# Side-chain substitutions in a minibinder for holo-[acyl-carrier-protein] synthase

The target is holo-[acyl-carrier-protein] synthase from Erysipelotrichales, an enzyme that attaches a phosphopantetheine arm to acyl carrier protein.

Target sequence: MLLGVGCDIVEIARIKRAMEKESFLRVLSEQERKLFDRIPKERRAEWLAGRFAAKEAVIKAVHKEKSYVLSAVEILADAAGAPTCYIAGLQVEVSISHEKEYAIAYAAAMKE

Starting binder, 74 residues: QSMMQVYIDEVREEGENLSEEDLDEAEDFFYDMEEMFYDRSVKNGFPMLFQEFFGPGDEEEFEELIEELREELQ

Co-folded model of the target and the binder:
């Protein structure tokens, strides 16, 4: 049963500004920080913008079930590099796309 | 602990080592983030997310801190 959908769009430059301070990186889980550290510096703002948009999209998709903090919505990747999100009791599908100045994300949540 | 409370604590720890220019930059950053997080929460139709970024009293606490630090420079 479909519980909800969420989408989000974020300007990459805003993320680049925010990530200048270490406090902003607290939006990432410990596992996500490890991935972030492996991203070439020139692509970190784009990568983080995608993750930020994805986290917000997931929160919107699942809001009827529970409120989540951004760091608790963990966006990792499968073997093919596609974004994944695990939330207990739910099936969550996530997609991320980038265009020049923006990152967008879409999420759908269903009950298991 | 809100994300901006962490930043406020960092500014407080540097405190007396900050120049007037550093304080100006800290204010610019704080208000840039307030605008961004407001856009990403309230204007994005999901107002409860704002509390992750800004806790109750964070703005007042920051403004008081900056005012105190500027007075120490005079």
């Amino acid at each position: 049963m479909l519980l909800g959908v969420g989408c989000d769009i974020v300007e990459i430059a805003r993320i680049k500004r925010a990530m200048e301070k270490e406090s902003f990186l607290r939006v990432l889980s410990e596992q996500e920080r490890k991935l972030f550290d492996r991203i070439p510096k020139e692509r970190r703002a784009e990568w983080l913008a995608g993750r930020f948009a994805a986290k917000e999209a997931v929160i919107k998709a699942v809001h009827k079930e529970k409120s989540y903090v951004l760091s608790a919505v963990e966006i990792l990747a499968d073997a093919a590099g596609a974004p994944t999100c695990y939330i207990a009791g739910l099936q969550v599908e996530v997609s991320i796309s980038h265009e020049k100045e923006y990152a967008i994300a879409y999420a759908a949540a269903m009950k298991e | 602990q809100s994300m901006m409370q962490v930043y406020i604590d960092e500014v407080r720890e540097e405190g007396e080592n900050l120049s007037e220019e550093d304080l100006d930059e800290a204010e610019d950053f704080f208000y840039d983030m307030e605008e961004m997080f407001y856009d990403r929460s309230v204007k994005n139709g999901f107002p409860m997310l704002f509390q992750e970024f800004f806790g109750p009293g964070d703005e007042e606490e920051f403004e008081e801190l900056i005012e105190e630090l500027r007075e120490e420079l005079q």

The site on the target is mostly helical. It combines nonpolar residues, including Val10, Ile15, Phe24, Phe52 and Leu70, with acidic Asp8 and Glu56 and basic Arg14, Arg17, Lys21 and Lys60. Three binder helices face it.

All structures and binding outcomes here are computational predictions, and none comes from an assay. Each variant is made from the running best, initially the starting binder, and compared with it.

## Methionine 3 to isoleucine

This variant ranks higher and becomes the running best. In the binder's first helix, Met3 lies against target Phe24 and Val27, whereas the shorter, branched Ile3 rests on target Ser23. The contacts alone do not explain the gain.

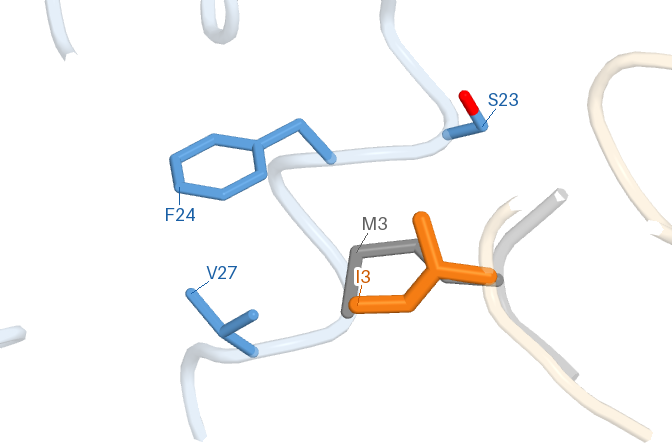
Methionine 3 to isoleucine, with the old side chain gray, the new one orange, and target Ser23, Phe24 and Val27 blue. Dashes in these pictures mark polar contacts in a single prediction; the description keeps to bonds found in a majority of the models.

## Methionine 33 to arginine, arginine 40 to leucine

The pair ranks far lower, with no reliable binding pose. In the binder's second helix, Met33 normally touches target Ala18, while Arg40 forms salt bridges with target Asp8 and Glu56 and a hydrogen bond to the target's Ile9 backbone. Leucine cannot supply those polar links, and Arg33 brings charge to a nonpolar contact. Either could be responsible.

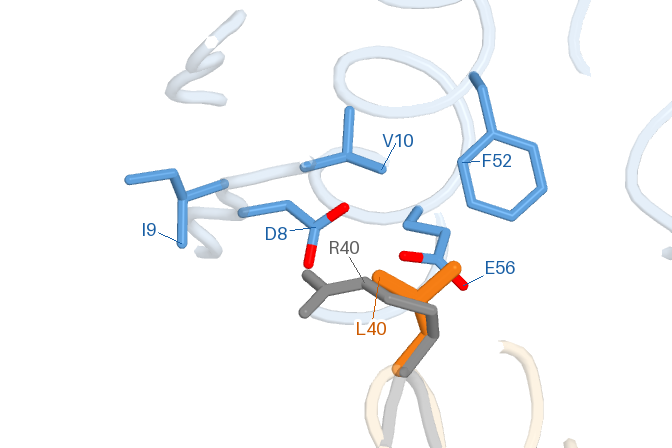
Arginine 40 to leucine, overlaid on the earlier pose, near target Asp8, Ile9 and Glu56.

## Isoleucine 3 to asparagine, asparagine 44 to tyrosine

This variant ranks far lower and cannot be placed with confidence. Binder position 3 turns polar beside target Ser23, and a bulky ring replaces the second-helix amide that hydrogen bonds to target Asp8. The two effects cannot be separated.

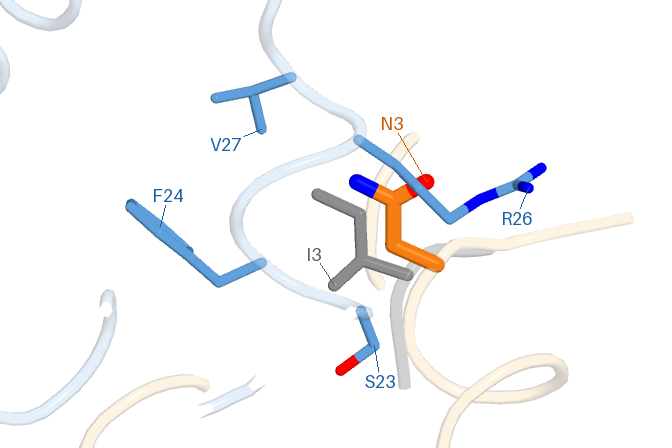
Isoleucine 3 to asparagine, beside target Ser23, Phe24, Arg26 and Val27.

## Isoleucine 3 to leucine, aspartate 32 to tryptophan

Together these rank lower. Binder Leu3 reaches target Phe24, and Trp32, in the second helix, spreads over target Arg14, Arg17 and Ala18. However, binder positions 32 and 25 both lose salt bridges to target Arg17, and the added packing may not make up for them.

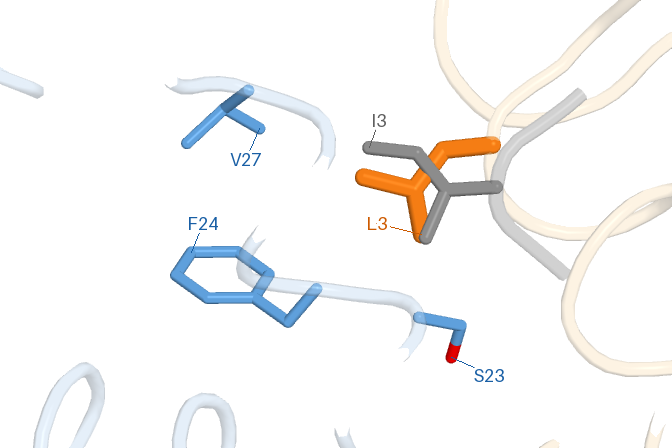
Isoleucine 3 to leucine, with target Ser23, Phe24 and Val27.

## Methionine 33 to glutamate, methionine 36 to aspartate

The result ranks far lower, and its pose is uncertain. These second-helix methionines cover target Ala18, Arg14, Phe24 and Phe52. Burying two carboxylates against this largely nonpolar patch is probably costly, since they must shed their water.

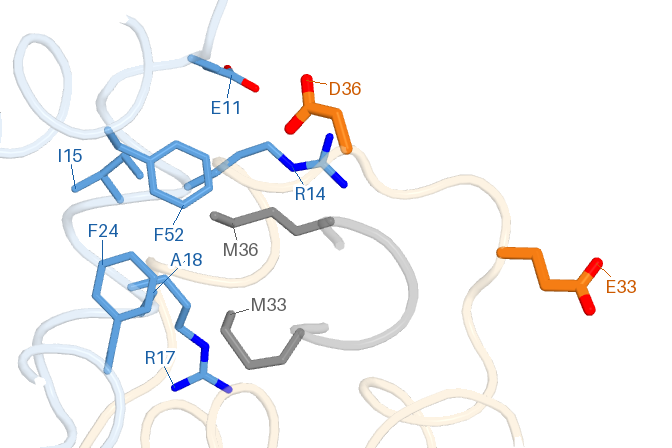
Methionine 33 to glutamate and methionine 36 to aspartate, overlaid on the earlier pose, near target Arg14, Ala18, Phe24 and Phe52.

## Phenylalanine 53 to asparagine

On its own, this substitution ranks far lower and leaves no dependable pose. Phe53, in the binder's third helix, sits against target Phe52 and Leu70. A small polar amide likely cannot replace that hydrophobic contact.

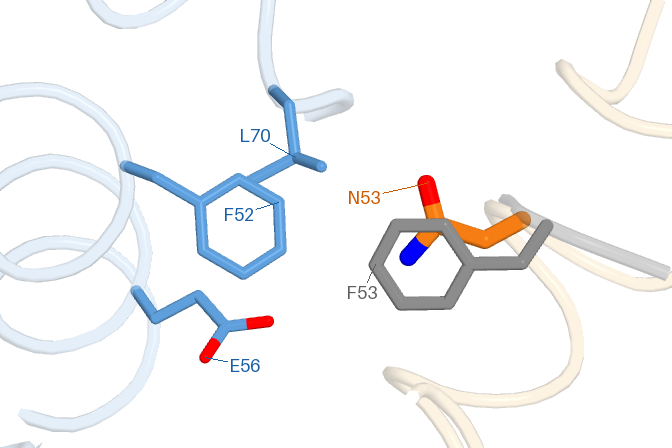
Phenylalanine 53 to asparagine, facing target Phe52, Glu56 and Leu70.

## Methionine 36 to aspartate, phenylalanine 46 to isoleucine

This combination ranks lower. Binder Asp36 gains a salt bridge to target Arg14 but gives up methionine's contacts with target Phe24 and Phe52. In the binder's loop, position 46 keeps target Lys60 and trades His63 for Glu56 and Ile59. Lost nonpolar packing at 36 is a plausible cause, though it is not isolated.

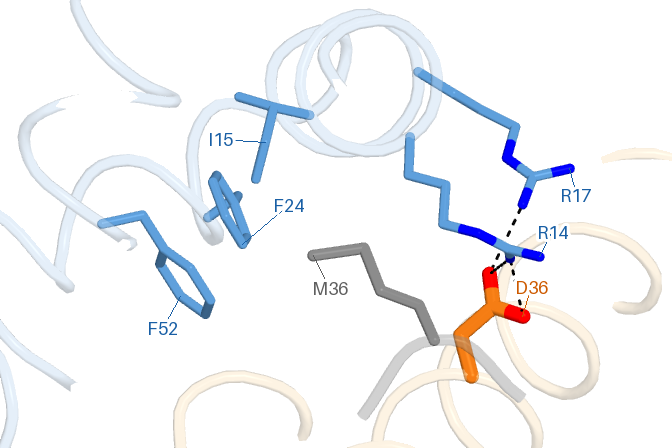
Methionine 36 to aspartate, among target Arg14, Phe24 and Phe52.

## Glutamate 10 to leucine, glutamate 25 to phenylalanine

The variant ranks far lower, without a convincing pose. Binder Glu10, in the first helix, only grazes target Ser23. Binder Glu25, in the second, pairs with target Arg17 while lying near the like charge of target Glu20. Losing that pairing, or exposing two greasy side chains, may be to blame.

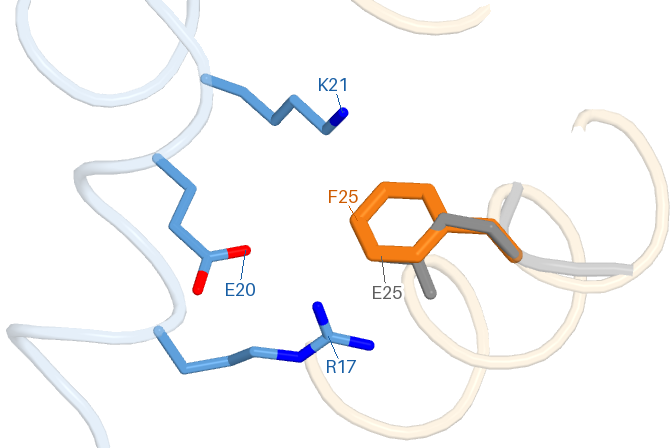
Glutamate 25 to phenylalanine, overlaid on the earlier pose, near target Arg17, Glu20 and Lys21.

## Isoleucine 3 to glutamate

This single change ranks far lower, and no trustworthy pose emerges. Although binder Ile3 contacts only target Ser23, the target's Phe24 and Val27 are nearby and probably make poor surroundings for a charge.

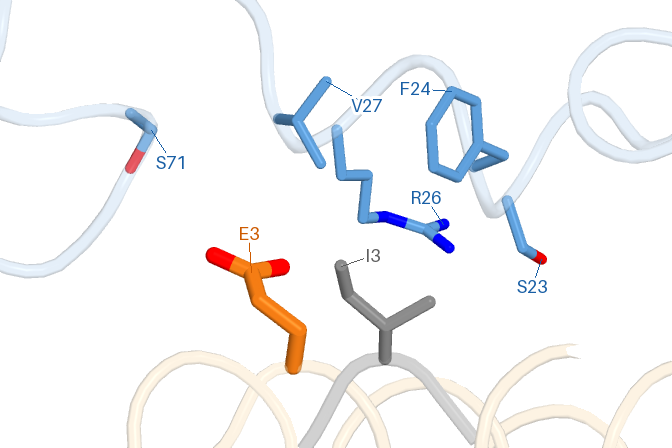
Isoleucine 3 to glutamate, beside target Ser23, Phe24, Arg26 and Val27.

## Isoleucine 3 to glutamate, phenylalanine 46 to arginine

The double substitution ranks far lower, with its placement unresolved. Arginine puts a positive charge where the binder's loop meets target Lys60 and His63. Because binder Glu3 causes a large drop alone, this says little about position 46.

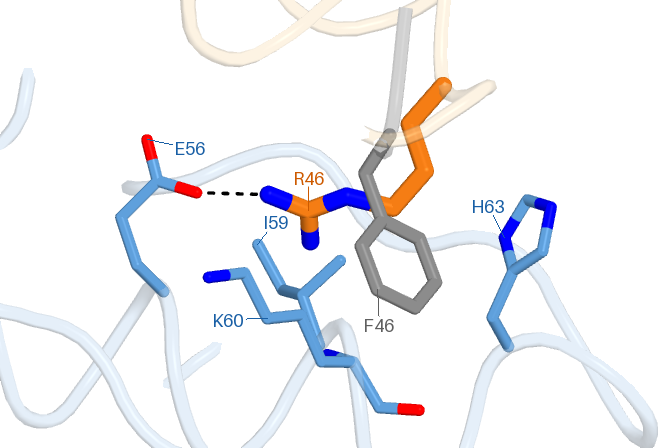
Phenylalanine 46 to arginine, with target Glu56, Ile59, Lys60 and His63.

## Glutamate 10 to tyrosine, aspartate 39 to tyrosine

These two rank far lower and yield no credible pose. The binder's second helix loses the carboxylate that pairs with target Arg14, while a large ring enters position 10 near target Ser23. Either change may contribute.

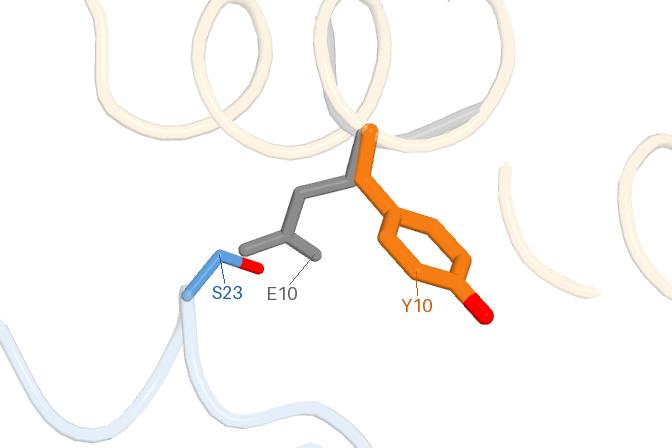
Glutamate 10 to tyrosine, overlaid on the earlier pose, near target Ser23.

## Phenylalanine 29 to tyrosine, methionine 36 to phenylalanine

This variant ranks far higher, and both substitutions join Ile3 in the running best. In the second helix, Tyr29 keeps the ring's contacts with target Arg17, Ala18 and Lys21 and adds a hydrogen bond to the Ala18 backbone. Binder Phe36 retains target Arg14 and Phe52 and exchanges Phe24 for Val10 and Ile15. The extra bond and broader nonpolar packing may both help, but neither is tested alone.

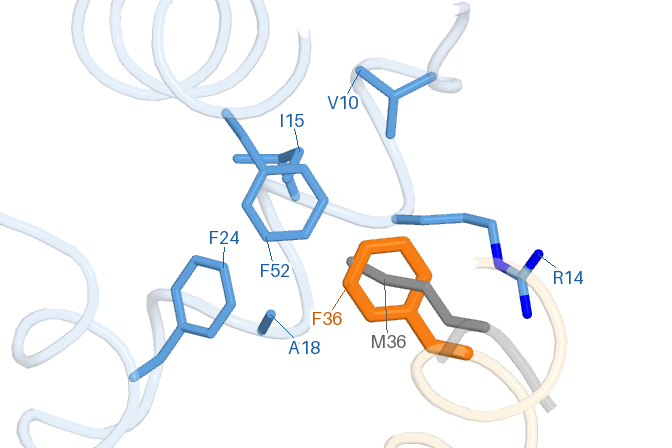
Methionine 36 to phenylalanine, among target Val10, Arg14, Ile15 and Phe52.

## Phenylalanine 46 to asparagine

The ranking is about unchanged, so the running best stands. Binder Asn46 leaves target Lys60 and His63 and only brushes Glu56 and Ile59. Binder Asn44 gains a hydrogen bond to target Glu56, while binder Asp39 loses its salt bridge. The loop's aromatic ring appears dispensable.

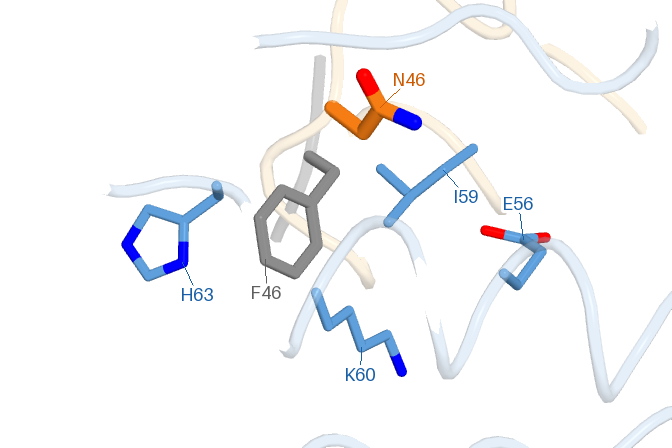
Phenylalanine 46 to asparagine, near target Glu56, Ile59, Lys60 and His63.

## Tyrosine 29 to methionine, phenylalanine 46 to tryptophan

The pair ranks far lower. Binder Met29 still touches target Arg17 and Lys21 but loses both packing and hydrogen bonding with Ala18. Binder Trp46 preserves the loop's contacts, which points toward position 29 without ruling out a cost from tryptophan's bulk.

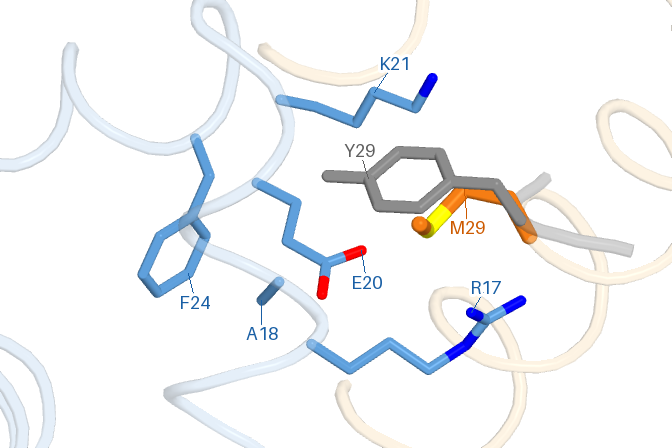
Tyrosine 29 to methionine, beside target Arg17, Ala18 and Lys21.

## Phenylalanine 37 to valine

This variant ranks about level and is not kept. Phe37, in the binder's second helix, touches target Phe24, whereas valine makes no lasting contact. Binder Met33 moves onto Phe24, perhaps compensating.

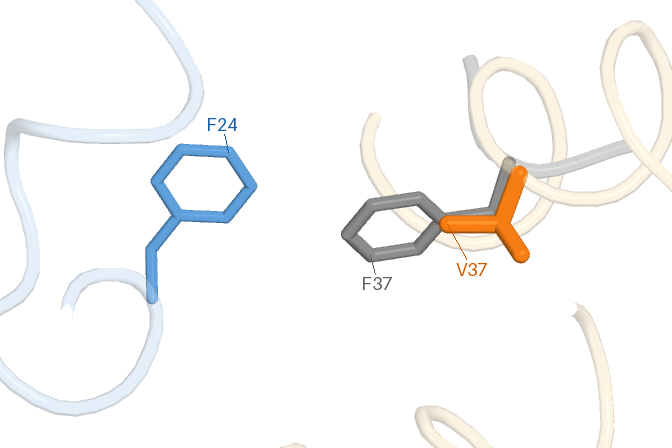
Phenylalanine 37 to valine, with target Phe24.

## Aspartate 39 to asparagine, phenylalanine 46 to tyrosine

Here the design ranks lower. The binder's neutral Asn39 loses the salt bridge to target Arg14, and its Tyr46 keeps target Lys60 but not His63. Binder Phe36 also parts from target Phe52. Together these losses may outweigh new contacts elsewhere.

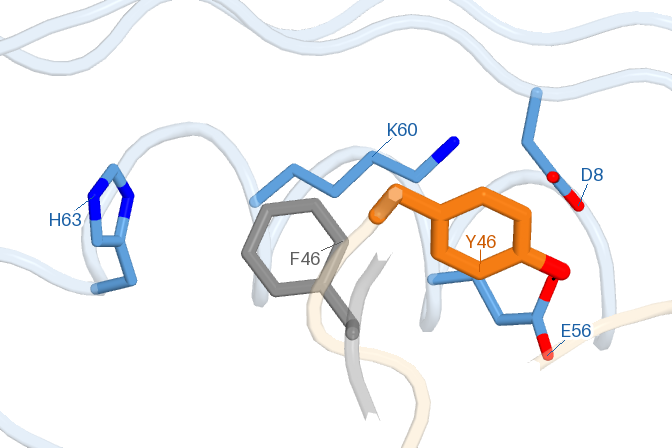
Phenylalanine 46 to tyrosine, near target Asp8, Glu56, Lys60 and His63.

## Valine 6 to glutamate, asparagine 44 to arginine

The combination ranks lower. Binder Glu6, in the first helix, adds a salt bridge to target Arg26. Binder Arg44 pairs with target Asp8 and bonds to the Ile9 backbone, but puts positive charge beside target Lys60, a hydrogen-bond partner of the original asparagine. Repulsion and the cost of desolvating new charges may outweigh both bridges.

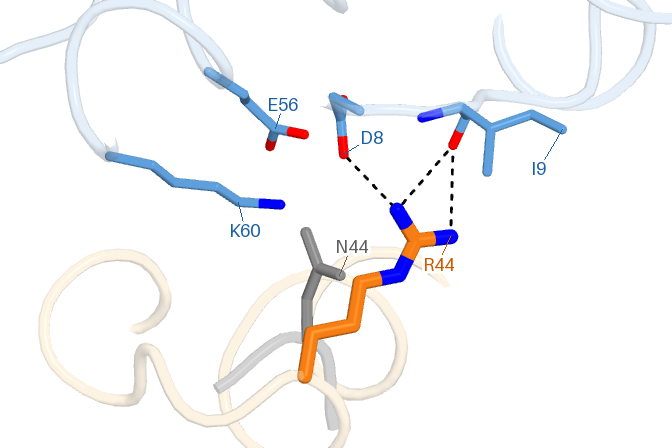
Asparagine 44 to arginine, among target Asp8, Ile9, Glu56 and Lys60.

## Tyrosine 29 to glutamate, asparagine 44 to tryptophan

This variant ranks far lower and has no well-defined pose. It removes the ring lying across target Arg17, Ala18 and Lys21, along with the amide linking target Asp8 and Lys60. Either loss could explain the drop.

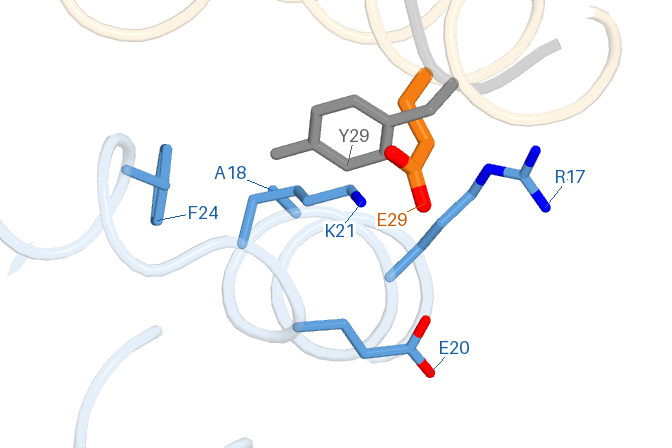
Tyrosine 29 to glutamate, with target Arg17, Ala18, Glu20 and Lys21.

## Phenylalanine 37 to isoleucine, phenylalanine 46 to asparagine

The pair ranks higher and is carried forward. Both new side chains only skim the target, Ile37 at target Phe52 and Asn46 at target Glu56 and Ile59. Binder Met33 takes over the contact with target Phe24, binder Asn44 bonds to target Glu56, and binder Asp39 loses its salt bridge. Similar shifts accompany Val37 or Asn46 alone without a gain, so the contacts do not fully explain this one.

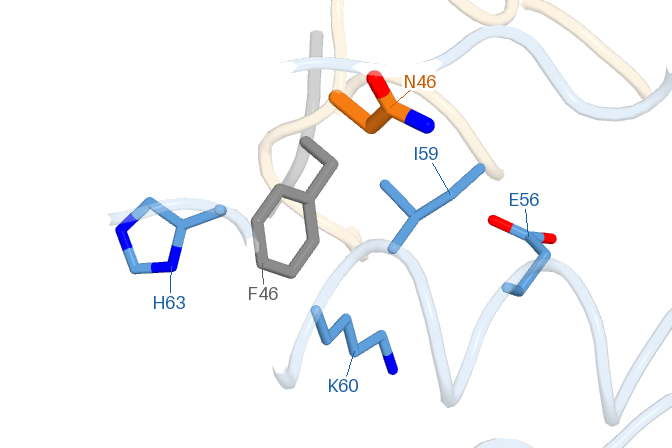
Phenylalanine 46 to asparagine, beside target Glu56, Ile59, Lys60 and His63.

## The resulting design

The overall best carries Ile3, Tyr29, Phe36, Ile37 and Asn46. It ranks far higher than the start in predicted binding, with a confidently modelled interface.

Final sequence: QSIMQVYIDEVREEGENLSEEDLDEAEDYFYDMEEFIYDRSVKNGNPMLFQEFFGPGDEEEFEELIEELREELQ

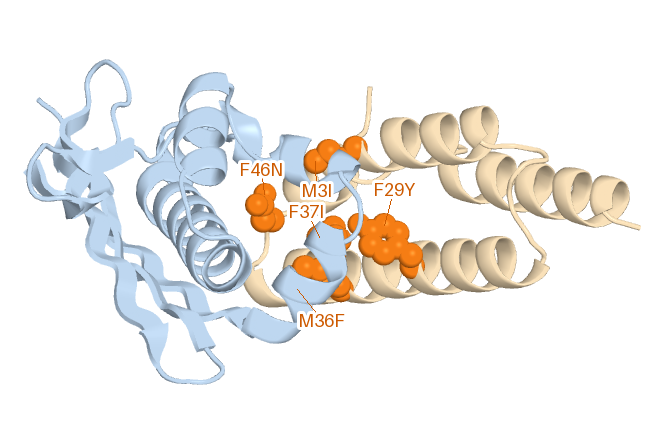
The whole final complex, with the target pale blue, the binder pale orange and side chains that differ from the start as orange spheres.

## What this target wants from a binder

The predictions favor aromatic side chains at three binder positions: Tyr29 against target Ala18 and its backbone, Phe36 over target Val10, Ile15 and Phe52, and Phe53, which meets target Phe24 and Val27 in the final model. Nonpolar Ile3 and Met33 support them, while binder positions 37 and 46 can do without rings.

The favored designs also keep a polar network. Binder Arg40 and Asn44 engage target Asp8 and Glu56, with Asn44 also reaching target Lys60, and binder Asp32 pairs with target Arg17. The salt bridge from binder Asp39 appears optional.

The clearest predicted liabilities are glutamate at binder position 3 and asparagine at 53. Paired substitutions argue more tentatively against charge at 33 or 36, bulk at 44, removing the ring at 29, and replacing the acids at 10, 25 or 32 with large hydrophobic residues.